Biochemist: How does the starting antibody Fv sit on its target, the transcriptional regulator MraZ from Frankia alni?

Target: MFLGSHTPRLDDKGRLTLPAKFRDELEGGLVITKGQERCLYVFPMAEFTRISESLRTAPVTAKALRDYSRVFFSSAADDAPDRQGRITIPAPLRTYAGLTRDCVVNGANTRVEIWDAQRWQAYLESQEESFAELSEEVLPGVI

Starting design: VH: QVQLVQSGAEVKKPGASVKVSCKAFGYTFTTHSIHWVRQAPGQGLEWVGWIFPLVGTTNYAQKFQGRVTMTRDTSISTAYMELSRLRSDDTAVYYCARRNRISRALDIWGQGTMVTVSS VL: DIQMTQSPSSVSASVGDRVTIACRASESIDFTLNWYQQRPGKAPQLLIYAADTLQSGVPSRFSGSGSGTDFTLTINSLQPEDFATYYCQQSEIYTSTFGGGTKLEIK

Structural biologist: All the structures and binding changes here are predictions, not measurements. HC and LC mark the antibody's heavy and light chains, each numbered sequentially.

In CDR-H2, HC F52, L54 and V55 cover a hydrophobic patch that includes target M45, F48 and F73. In CDR-H3, HC R99, R101 and R104 gather around the target's acidic D78 and D79. LC D30 forms salt bridges with target R15 and R86.

Biochemist: What does LC D52S do?

Structural biologist: Predicted affinity is about unchanged, so the starting design remains the running best. The CDR-L2 aspartate only grazes target R83, and serine has no lasting contact. Despite the opposite charges, that pairing apparently contributes little.

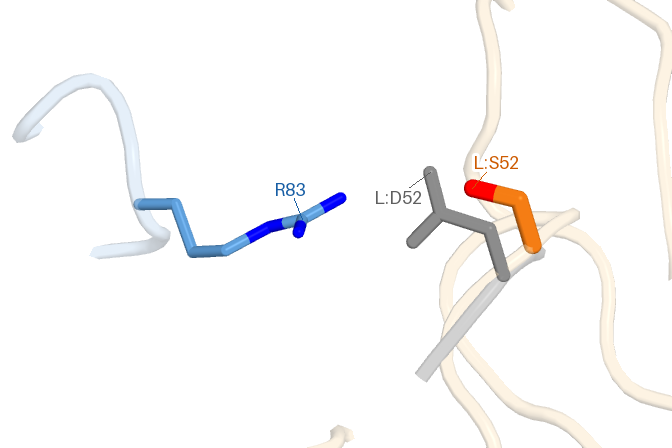
LC D52S beside target R83, with the old side chain gray, the new one orange and target residues blue. In every panel, a dashed line is a polar contact in that particular model; the discussion ignores those that don't recur across predictions.

Biochemist: What about HC V55L together with HC R101Y?

Structural biologist: That mutant comes out behind in the prediction and is dropped. HC V55 rests against target F48 and F73, while HC R101 hydrogen-bonds to the backbone of target G28 and lies along G29, M45, D78 and D79. The mutant cannot be placed reliably, so its contacts are unknown. Leucine may crowd the aromatic patch, or tyrosine may lack arginine's reach and charge, but their effects cannot be separated.

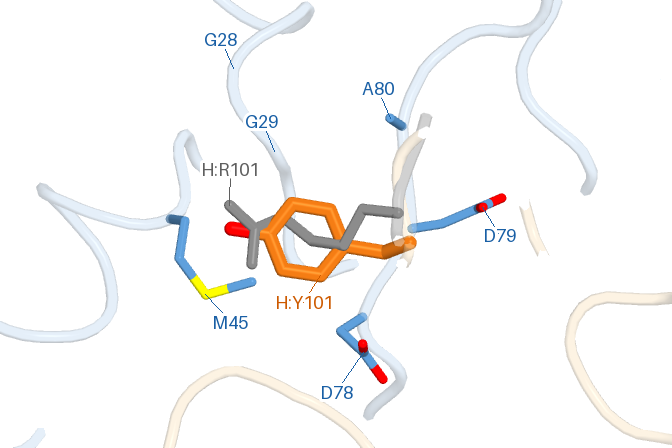
HC R101Y with target G28, G29, M45 and D78 through A80.

Biochemist: And LC T53W?

Structural biologist: Predicted affinity decreases, so threonine stays. It sits in CDR-L2, just brushing target R83, and no trustworthy arrangement emerges with tryptophan. With so little contact to lose, the likelier problem is accommodating a bulky ring at the interface edge.

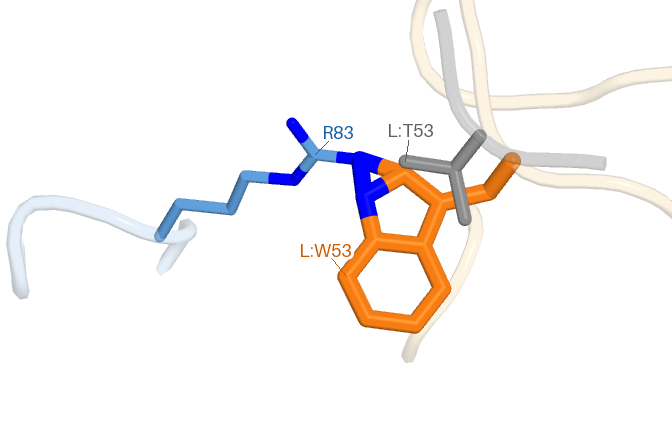
LC T53W near target R83.

Biochemist: How does HC T57S fare?

Structural biologist: It gives a predicted gain and becomes the running best. In CDR-H2, threonine hydrogen-bonds to the backbone of target F73 and A76. Serine keeps the A76 bond, gives up the F73 bond and nestles against S74 and A76. Removing the methyl group may let the hydroxyl fit this stretch more comfortably. Elsewhere, LC E27 gains a salt bridge to target K13 and HC R99 loses its bridge to target D78, so the cause may not be purely local.

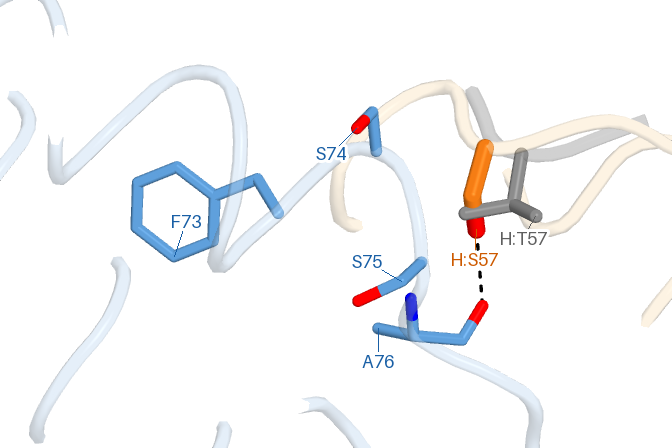
HC T57S alongside target F73 through A76.

Biochemist: What about the same substitution in CDR-H1, HC T31S?

Structural biologist: It comes out about level in the prediction and is not kept. Threonine leans on target M45, whereas serine only skims M45 and D78. Other contacts rearrange, with HC F52 now reaching target F48, which may offset the reduced packing.

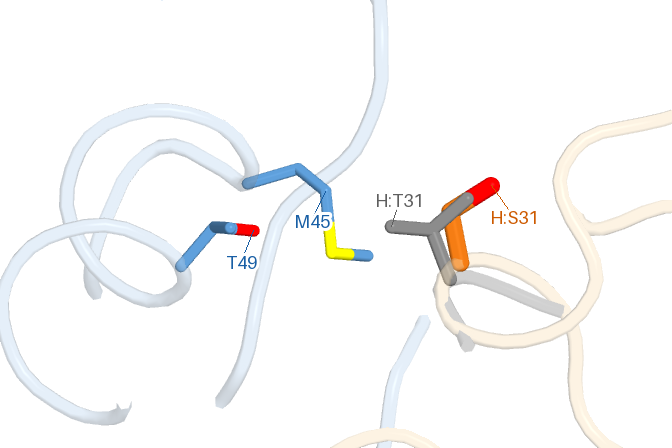
HC T31S with target M45 and T49.

Biochemist: What happens with HC W50M plus HC R101N?

Structural biologist: There is a large predicted loss, and neither is kept. HC W50 lies against target A77, and HC R101 spans target G28, G29, M45 and D79. The mutant has no dependable binding geometry. Methionine lacks the broad ring, and asparagine is short and neutral. Both mutants replacing HC R101 fall behind, which suggests that the arginine matters, although each carries another mutation.

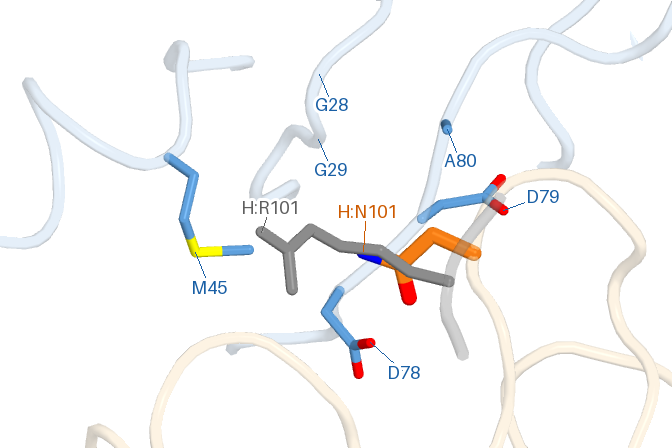
HC R101N with target G28, G29, M45 and D78 through A80.

Biochemist: And HC H32Y with LC E92L?

Structural biologist: Predicted affinity increases, and both join the running best. HC position 32 only brushes target D78, whether as histidine or tyrosine. In CDR-L3, LC E92 grazes target T88, while leucine finds no consistent partner. These contacts do not explain the gain, and neither mutation can take the credit alone.

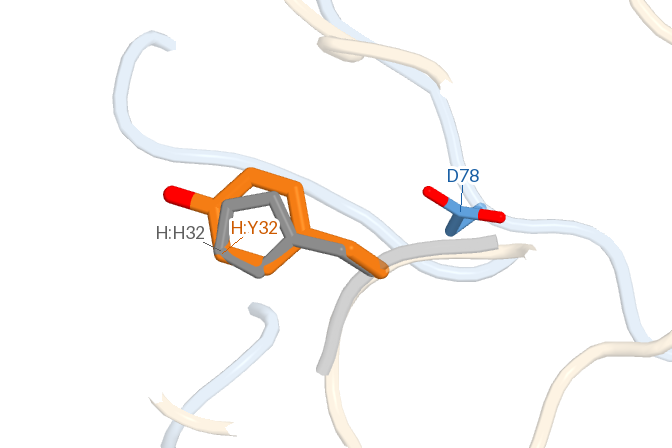
HC H32Y near target D78.

Biochemist: What does HC R104H do?

Structural biologist: Predicted affinity holds about steady, so arginine stays. It forms a salt bridge with target D79 and a hydrogen bond to the A80 backbone. Histidine instead hydrogen-bonds to D79 and meets target T88 and P90 as the antibody shifts position. The new arrangement seems to compensate for the missing salt bridge.

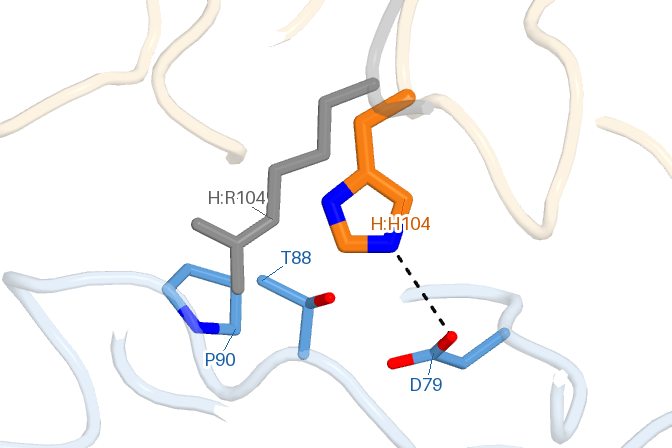
HC R104H with target D79, T88 and P90, the old binder laid onto the new pose.

Biochemist: How about LC T32S?

Structural biologist: The prediction is essentially a tie, and the running best stands. Neither side chain at this CDR-L1 position keeps contact with the target, which may be why the methyl group matters little. Elsewhere, LC E27 picks up a salt bridge to target K13, while LC I93 and Y94 lose contact with target A77.

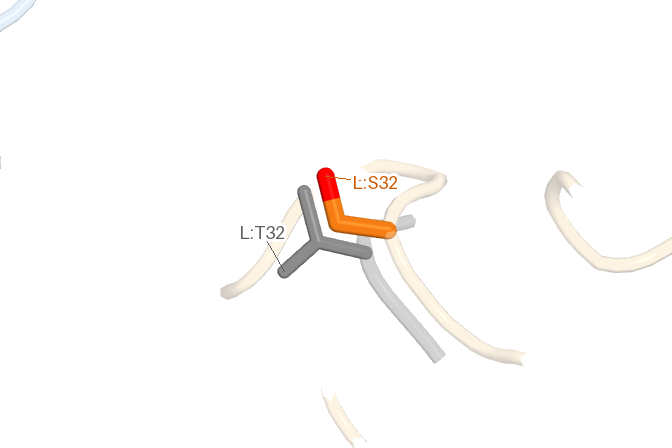
LC T32S, with no target residue close enough to be drawn.

Biochemist: What comes of HC I102P?

Structural biologist: It brings a predicted loss and is discarded. Isoleucine lightly touches target E27, G28 and A80, and proline is similarly peripheral, near A80 and P81. Its neighbours change, though: HC R101 leaves target M45, and HC R104 loses its hydrogen bond to the target A80 backbone. Proline's constrained backbone may reshape CDR-H3 at a cost that new salt bridges to target D78 do not repay.

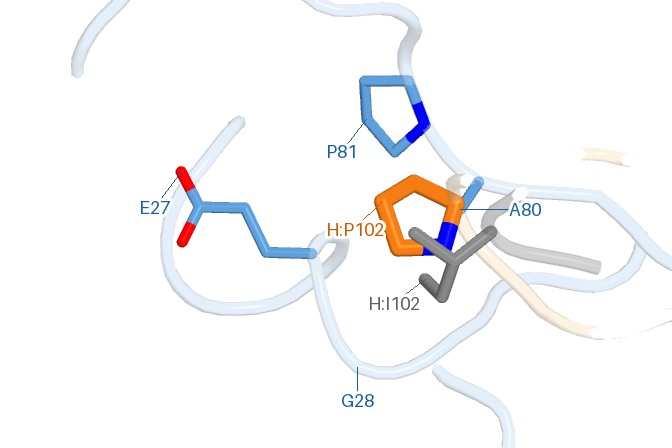
HC I102P with target E27, G28, A80 and P81.

Biochemist: And LC T95P?

Structural biologist: This mutant comes out ahead in the prediction and becomes the running best. Neither residue holds a contact with the target, so the effect is probably indirect, perhaps through proline stiffening CDR-L3 in a useful shape. HC R99 regains its salt bridge to target D78, and LC D30 no longer sits near the like charge of target D82, although LC I93 loses packing against target A77 and D79.

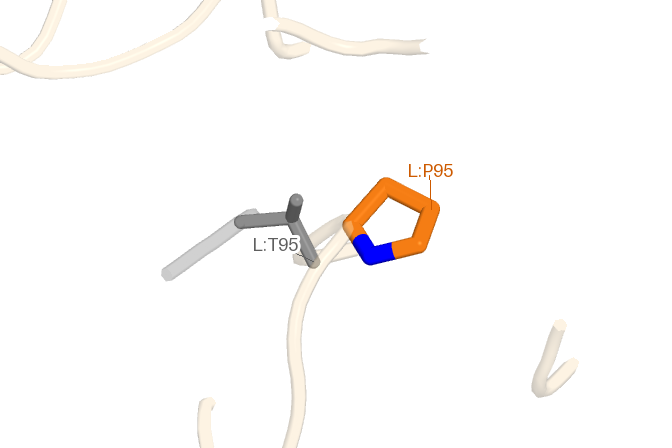
LC T95P, with no target residue near enough to show.

Biochemist: What about the reversion LC L92E?

Structural biologist: Predicted affinity hardly moves, so leucine is retained. In the running best, it now lies against target K13 and R15. Glutamate preserves those contacts and adds a salt bridge to R15, while HC R99 loses its bridge to target D78. Leucine thus seems dispensable in this background, though that does not prove HC H32Y caused the earlier gain.

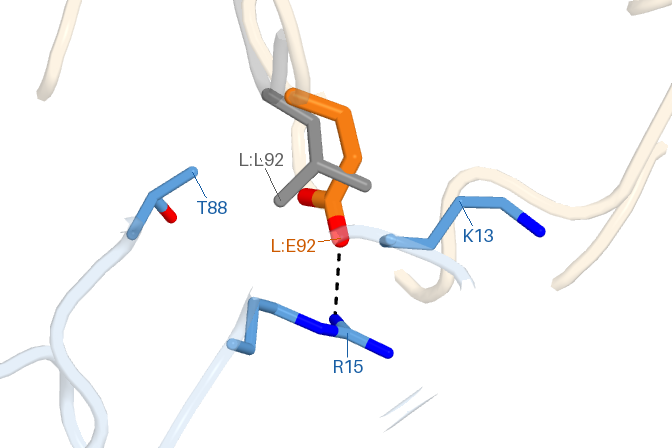
LC L92E with target K13, R15 and T88.

Biochemist: How does HC T31S fare in this background?

Structural biologist: Here predicted affinity decreases, so threonine stays. Serine loses target M45 altogether and merely skims D78. HC R101 also lets go of target G28 and G29, and HC R99 loses its bridge to target D78. The same mutation was neutral earlier, so the value of that methyl group seems to depend on the surrounding interface.

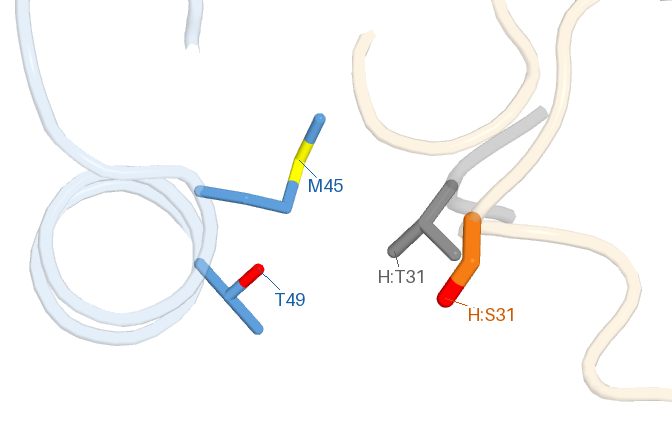
HC T31S beside target M45 and T49.

Biochemist: And HC S57D?

Structural biologist: It falls far behind in the prediction and is rejected. Serine fits against target S74, S75 and A76 and hydrogen-bonds to the A76 backbone. The aspartate mutant cannot be positioned with confidence. Plausibly, this snug site cannot accommodate a charged group that must shed water and lacks the donor hydroxyl of serine or threonine.

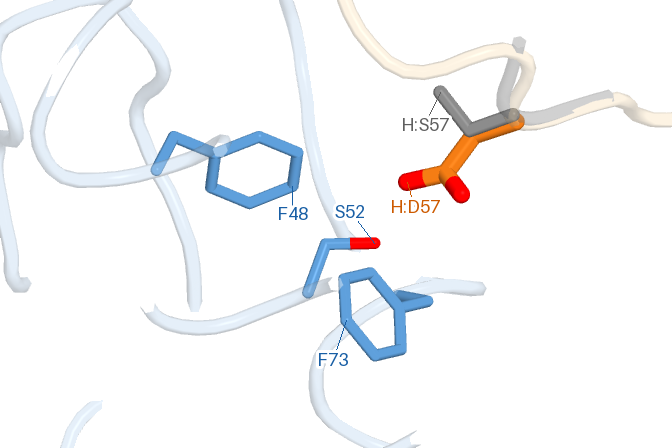
HC S57D with target F48, S52 and F73, the old binder laid onto the new pose.

Biochemist: Which design is best overall?

Structural biologist: The one carrying HC H32Y, HC T57S, LC E92L and LC T95P. It shows a large predicted gain over the start, with moderate confidence in its modelled interface.

Final design: VH: QVQLVQSGAEVKKPGASVKVSCKAFGYTFTTYSIHWVRQAPGQGLEWVGWIFPLVGSTNYAQKFQGRVTMTRDTSISTAYMELSRLRSDDTAVYYCARRNRISRALDIWGQGTMVTVSS VL: DIQMTQSPSSVSASVGDRVTIACRASESIDFTLNWYQQRPGKAPQLLIYAADTLQSGVPSRFSGSGSGTDFTLTINSLQPEDFATYYCQQSLIYPSTFGGGTKLEIK

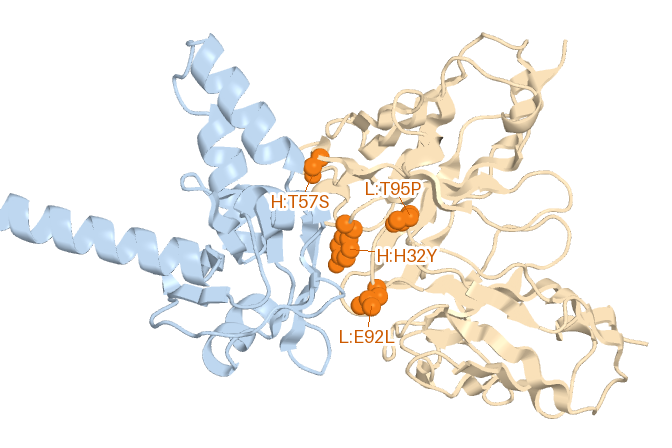
The whole final complex, with the target pale blue, the binder pale orange and side chains that differ from the start as orange spheres.

Biochemist: So what does this target want from a binder?

Structural biologist: The predictions favor hydrophobic cover over target V31, M45, F48, F73 and A77, supplied by HC W50, F52, L54 and V55, with HC T31 helping at M45. They favor a small hydroxyl side chain at HC 57, against target S74 through A76, with serine ahead of threonine.

The favored design also matches charges: HC R99, R101 and R104 surround target D78 and D79, while LC E27 and D30 face target K13, R15 and R86. Histidine is tolerated at HC 104, as is glutamate at LC 92. Proline is favored at LC 95, away from direct contact.

The predictions argue against aspartate at HC 57, proline at HC 102, tryptophan at LC 53 and, in the final background, serine at HC 31. They also favor leaving HC R101 in place, though that evidence comes only from paired mutations.